Designing a minibinder against a phage head closure protein

The starting design is a helical minibinder of 76 residues, set against a phage head closure protein from Hymenobacter, possibly a single domain of it. All structures and binding effects here are computed; none is measured.

Target: MSNIGKRDRQIQLQAPAPAAQDAFGQPVGAPTYADQGTEFAQVIYPTAGQELVQAAQQTAVQPVQFVLRYRADVRPTWQIDFEGTLHLITAVTEIGRRQGLTLTTQRRG

Starting design: SDEADAERIYREYSAEFRRENAELVAGLSDEEFEEVFRRAALNFVRWMRALGLPLNKDVMRHYIIDQFEVYLAKRQ

Computed backbone of the complex, before any changes:
Amino acid sequence: MSNIGKRDRQIQLQAPAPAAQDAFGQPVGAPTYADQGTEFAQVIYPTAGQELVQAAQQTAVQPVQFVLRYRADVRPTWQIDFEGTLHLITAVTEIGRRQGLTLTTQRRG
Amino acid sequence: SDEADAERIYREYSAEFRRENAELVAGLSDEEFEEVFRRAALNFVRWMRALGLPLNKDVMRHYIIDQFEVYLAKRQ
């Protein structure tokens, strides 16, 4: 049973800002990100068996999960800055009826 | 190639996207929809490859929605 004390790691949520565009409406460069607030989260690392299979294939999928309070705005395409490492959010899963979120992520290097 | 992946996304997904997001794209002609979707798909593929990440459908869906929203905001 998790409690709020278990959500003691700090993360910064970031949403993609509108990309800069040239005169023809084409995006210029990679998306930029805007700060959407700091949250306290529980960090859940992948199991060792899953890491071994993915490492052997060299398709570095490390689906770190972050558990935090409910918010309605988080979507895939957002990212998390956690202790200086960026994680792209690939899935948002609601816990119960608006009791929390589990964010599935892929580490960006 | 990036272009081949974007073309596959258009062929396999654009109709589903248009149905799921009909209110968003209702004011666009077929040609306008196709142009924006193909451009968004190509930019999505390039973005994921720059990050070394797979082409996740949920990330793609929200990315393409965002691109249509940007386009529509400038059209007004």

The binder's second helix lays Trp47 and Met48 against the target's strand residue Leu88, and the following loop adds Leu53. From the third helix, Val59 meets the target's Thr77, Leu88 and Thr90, His62 rests on its Pro76, and Asp66 forms a salt bridge with its Arg75. Each step mutates the working design, meaning the best binder so far.

1. Q: Is alanine in place of the binder's His62 a predicted improvement? A: No, it is on par. Alanine still touches the target's Pro76 from the third helix, so the histidine ring seems to add little. The working design keeps histidine.

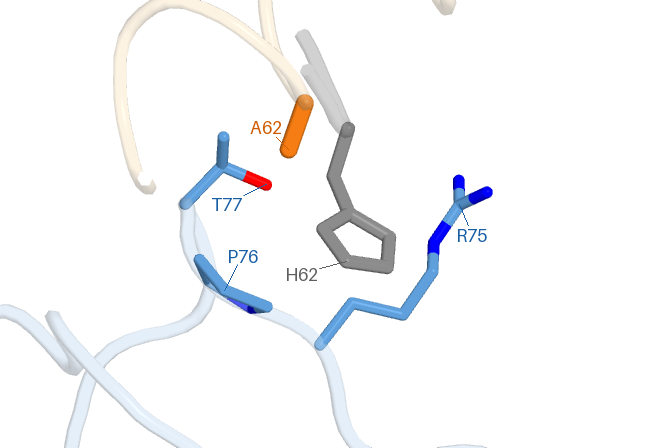
Alanine (orange) in place of His62 (gray), with the target's Arg75, Pro76 and Thr77 (blue). The close-ups each come from a single predicted structure, whose polar contacts are dashed; some don't hold up in repeat predictions, and the text doesn't count them.

2. Q: Is predicted binding diminished with methionine in place of the binder's Leu53? A: No, it is undiminished. This flexible, nonpolar loop residue keeps leucine's contacts with the target's Leu88 and Gln106 and adds Arg108. The binder's Glu69 gains a salt bridge to Arg75, but its Leu51 loses Arg108. The changes may offset one another, and leucine stays.

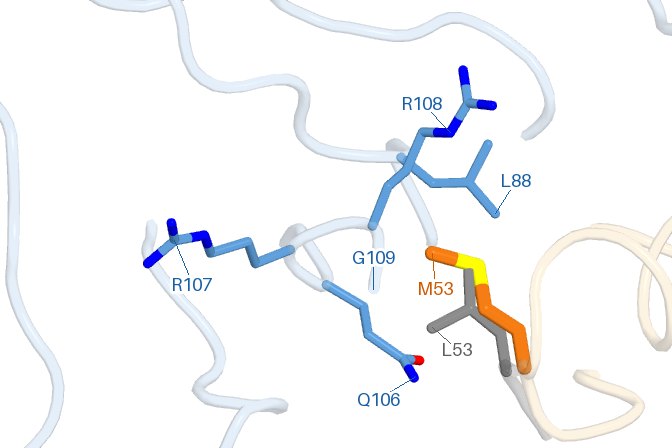
Methionine in place of Leu53, with the target's Leu88, Gln106 and Arg108.

3. Q: For tighter binding, is a binder with isoleucine in place of Leu53, asparagine in place of His62 and proline in place of Ile64 worth making? A: No, it is predicted to bind far worse. It cannot be placed reliably on the target. Leu53 and His62 were interface residues, whereas Ile64 had no steady contact. Proline could disrupt the third helix, but the three effects cannot be separated. None is kept.

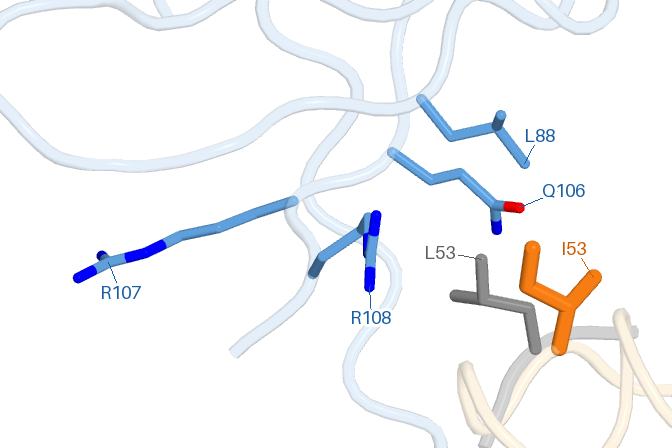
Isoleucine in place of Leu53, laid onto the earlier design's pose, with the target's Leu88, Gln106 and Arg108.

4. Q: Would methionine in place of the binder's Gln67 be a predicted gain or loss? A: Neither. Glutamine in the third helix only grazes the target's Pro27, while methionine lies against both Gln26 and Pro27. Extra contact with this target loop brings no clear benefit, so glutamine remains.

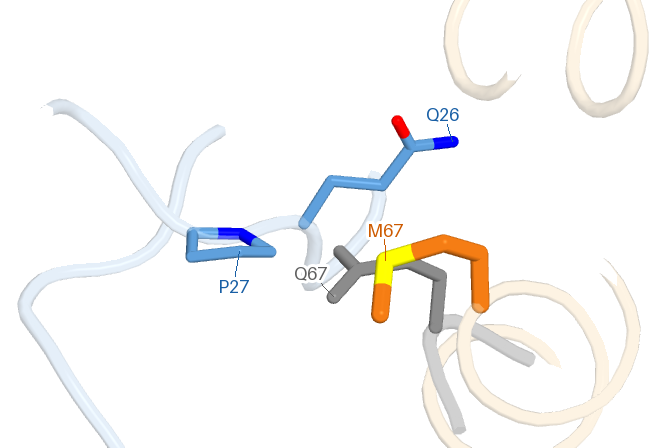
Methionine in place of Gln67, with the target's Gln26 and Pro27.

5. Q: Does threonine in place of the binder's Val59 improve predicted binding? A: No, it is a large setback. Valine nestles among the target's Thr77, Leu88 and Thr90, but the variant has no dependable bound position. Threonine has nearly valine's shape, with a hydroxyl for one methyl, so the likely cost is burying a polar group. Valine stays.

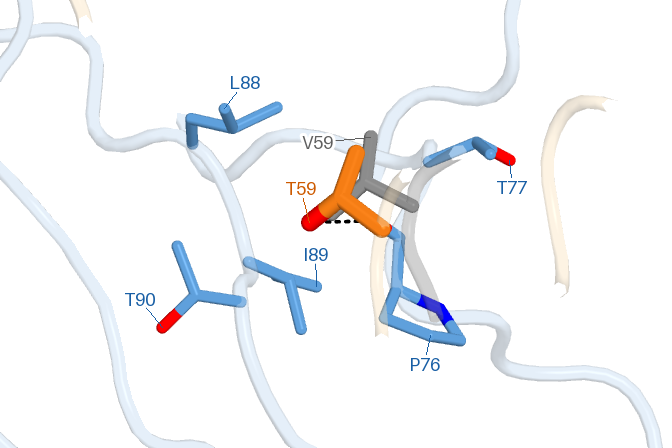
Threonine in place of Val59, with the target's Thr77, Leu88 and Thr90.

6. Q: Is modelled binding diminished with serine in place of the binder's Trp47? A: Yes, greatly. Tryptophan reaches from the second helix to the target's Pro31 and Leu88; with serine, no convincing complex emerges. A small polar side chain presumably cannot cover that nonpolar surface. Tryptophan is retained.

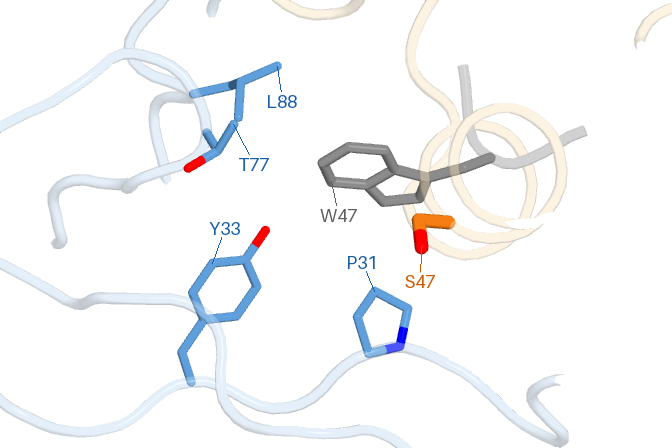
Serine in place of Trp47, with the target's Pro31, Tyr33, Thr77 and Leu88.

7. Q: Is a binder with tyrosine in place of His62 worth synthesizing? A: Yes, it is predicted to bind better. Tyrosine keeps the contact with the target's Pro76 and adds Arg75. Aromatic rings lie well against proline and arginine, and the longer reach may supply what neither histidine nor alanine did. Tyr62 joins the working design.

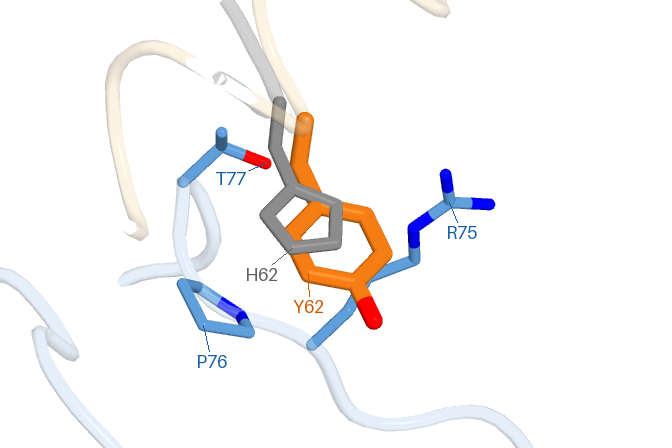
Tyrosine in place of His62, with the target's Arg75, Pro76 and Thr77.

8. Q: In the binder's third helix, would asparagine in place of Asp58 and arginine in place of Lys74 be a gain or a loss? A: A predicted gain. Asparagine still meets the target's Pro76 and adds a hydrogen bond to the Thr90 backbone; unlike aspartate, its side chain can donate one. Lys74 by now only brushes the target's Gln21, and arginine makes no lasting contact. The new bond is a plausible cause, though neither mutation is tested alone. Both carry forward.

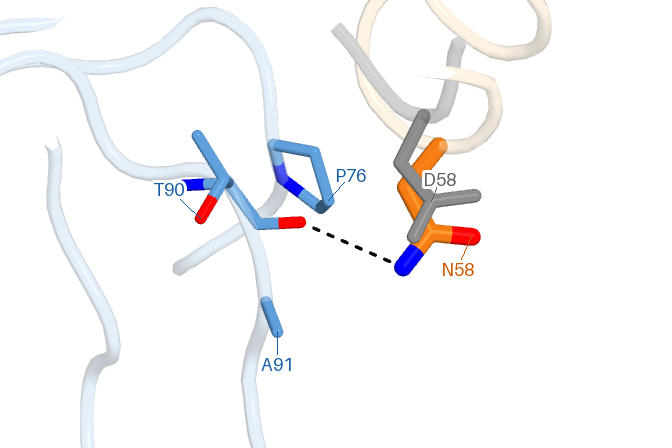
Asparagine in place of Asp58, with the target's Pro76, Thr90 and Ala91.

9. Q: Is phenylalanine in place of the binder's Arg39 an improvement? A: No, predicted binding is about level. In the second helix, arginine's contact with the target's Phe24 gives way to phenylalanine's with Pro27. Trading partners within that loop appears to matter little, and arginine stays.

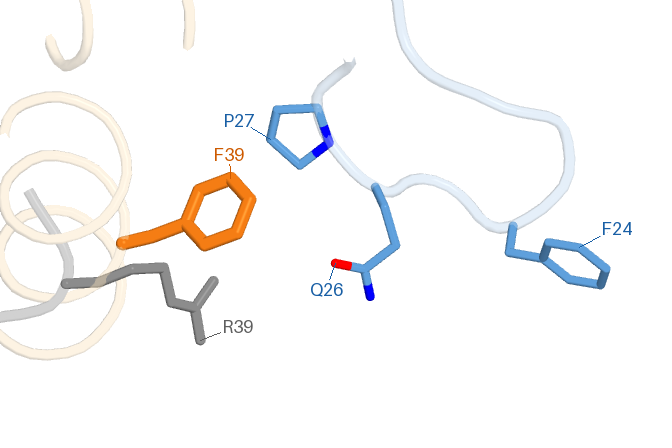
Phenylalanine in place of Arg39, with the target's Phe24, Gln26 and Pro27.

10. Q: Is expected binding diminished with isoleucine in place of the binder's Val59? A: Yes, sharply. Isoleucine keeps the target's Leu88 and Thr90 but loses Thr77, and the binder's Met48 and Leu53 both come off Leu88. One extra carbon may wedge the surfaces apart. Together with threonine, this suggests that both size and polarity matter here. Valine remains.

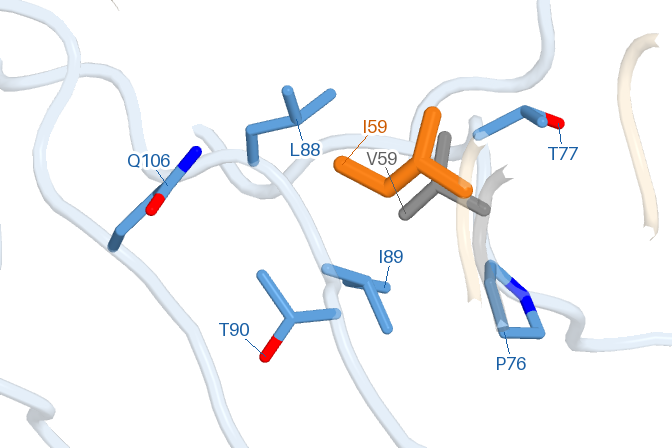
Isoleucine in place of Val59, with the target's Thr77, Leu88 and Thr90.

11. Q: Is a binder with aspartate in place of Asn43 and histidine in place of Val59 worth making? A: No, its predicted binding is much worse. Asn43, in the second helix, was hydrogen-bonded to the target's Gln26, and Val59 sat against the strands; now the binder's placement is uncertain. Bulky, polar histidine is suspect given the other Val59 mutations, but aspartate may contribute. Both are dropped.

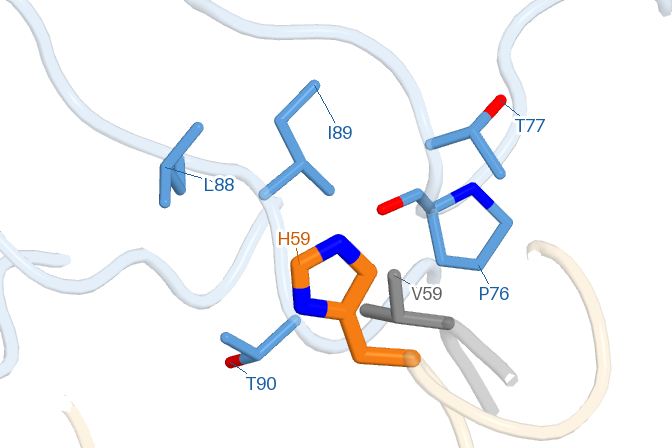
Histidine in place of Val59, with the target's Thr77, Leu88 and Thr90.

12. Q: Would phenylalanine in place of the binder's Tyr63 be a gain or a loss? A: A computed gain. Either ring only skims the target's Thr77 from the third helix. Elsewhere, the binder's Leu51 gains the target's Pro31 and Leu88, and Leu53 gains Arg108. Removing the hydroxyl may let the neighbours settle closer in this particular design. Phe63 is adopted.

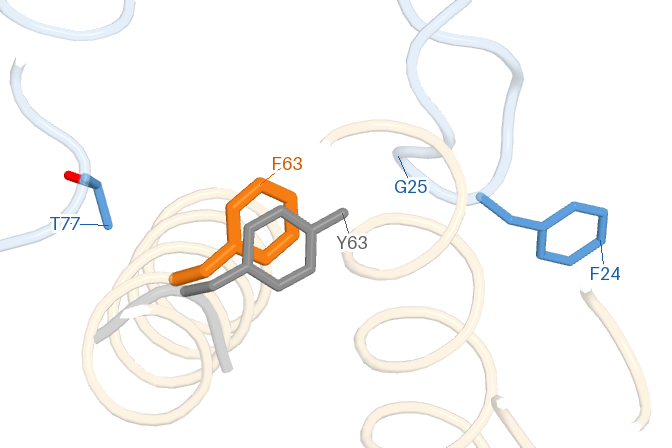
Phenylalanine in place of Tyr63, with the target's Phe24, Gly25 and Thr77.

13. Q: Is the binder improved by phenylalanine in place of Ala40, arginine in place of Glu69 and phenylalanine in place of Tyr71? A: Yes, predicted binding improves. Position 40 in the second helix and position 71 in the third have no steady target contact before or after. Glu69 lightly touched the target's Arg75, and arginine now puts a like charge near it, which would normally repel. The contacts do not explain the gain. All three enter the working design.

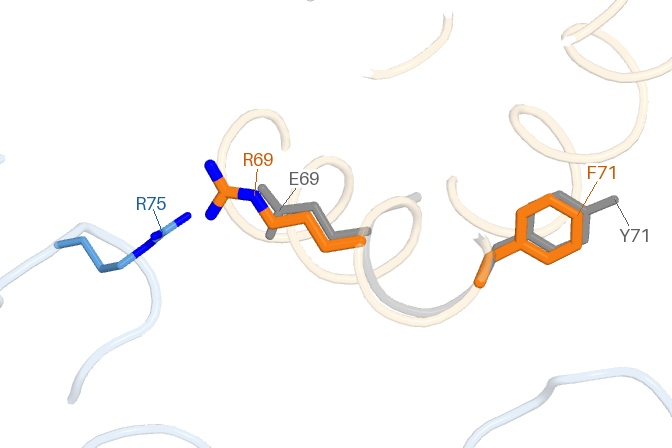
Arginine in place of Glu69 and phenylalanine in place of Tyr71, with the target's Arg75.

14. Q: Is predicted binding diminished with tyrosine back in place of the binder's Phe63? A: No, it holds steady. Where phenylalanine skimmed the target's Thr77, tyrosine meets Pro31. The binder's Phe40 gains Gln21 and Pro27, and its Asn43 hydrogen-bonds to the Gly29 backbone, but Trp47 loses Thr77 while Ala50 and Leu51 lose Pro31. Phenylalanine's earlier advantage thus seems to depend on the surrounding residues. Phe63 stays.

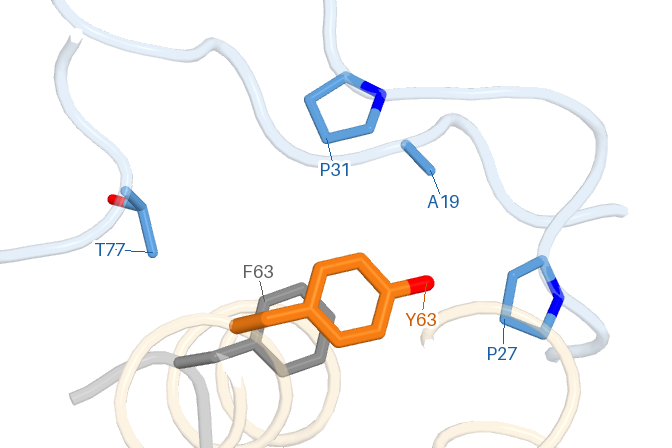
Tyrosine in place of Phe63, with the target's Pro27, Pro31 and Thr77.

15. Q: Is a binder with leucine in place of Pro54 worth synthesizing? A: No, it is expected to bind far worse. This loop proline now has no persistent target contact, and leucine just reaches the target's Gln106. The binder's Asn58 gains Pro76, but Ala50 loses Pro31 and Leu51 loses Leu88. Proline's rigidity may hold the end of the second helix in position, and it is kept.

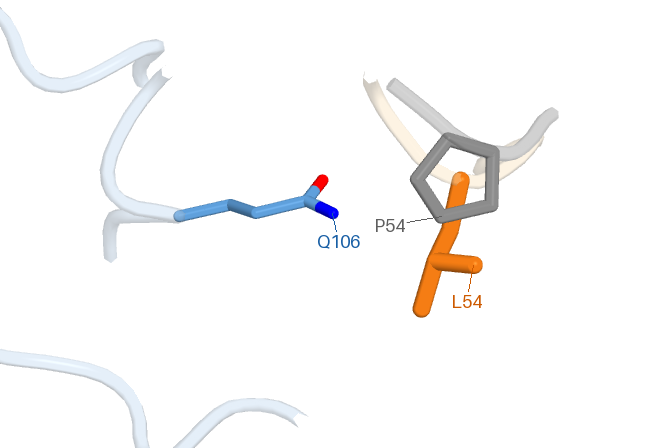
Leucine in place of Pro54, with the target's Gln106.

16. Q: In the binder's loop, would isoleucine in place of Leu53 and threonine in place of Asn56 be a gain or a loss? A: A large predicted loss. Leu53 lay against the target's Leu88, Gln106 and Arg108, and Asn56 against Thr90; the variant finds no reliable fit. Both replacements branch next to the backbone, which may strain the loop. Isoleucine also featured in step 3, but is never tested alone. Neither mutation is kept.

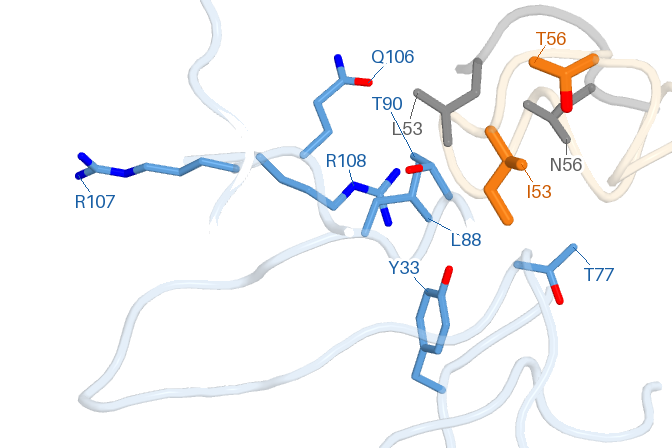
Isoleucine in place of Leu53 and threonine in place of Asn56, with the target's Leu88, Thr90, Gln106 and Arg108.

The best design overall comes from step 13 and carries Phe40, Asn58, Tyr62, Phe63, Arg69, Phe71 and Arg74. It is predicted to bind far better than the start, with a confidently modelled interface.

Final design: SDEADAERIYREYSAEFRRENAELVAGLSDEEFEEVFRRFALNFVRWMRALGLPLNKNVMRYFIIDQFRVFLARRQ

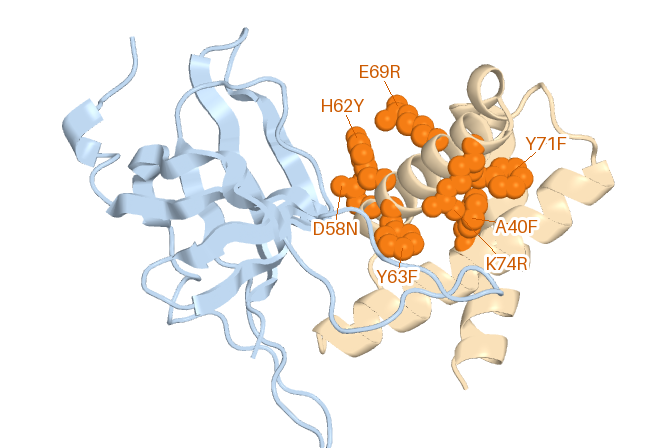
The final complex, with the target pale blue, the binder pale orange and side chains that differ from the start as orange spheres.

What does this target want? The predictions favor close nonpolar coverage of its Leu88, Thr77 and Pro31. On the binder, that means a large aromatic like Trp47 and a small hydrophobe like Val59, supported by Met48 and Leu51. The loop does well with leucine or methionine at 53 and proline at 54.

At the target's Arg75 and Pro76, the predictions favor the binder's Tyr62, with Asp66 retaining its salt bridge. Asn58, which hydrogen-bonds to the target's Thr90 backbone, belongs to a favorable pair of mutations. Phenylalanine at 63 helps in one setting and ties with tyrosine in another, while added contact with the target's Phe24 to Pro27 loop earns little.

The predictions argue against polarity or extra bulk at binder position 59, a small polar residue at 47, and leucine at 54. Isoleucine at 53 and proline within the third helix also warrant caution, though both fare badly only alongside other mutations.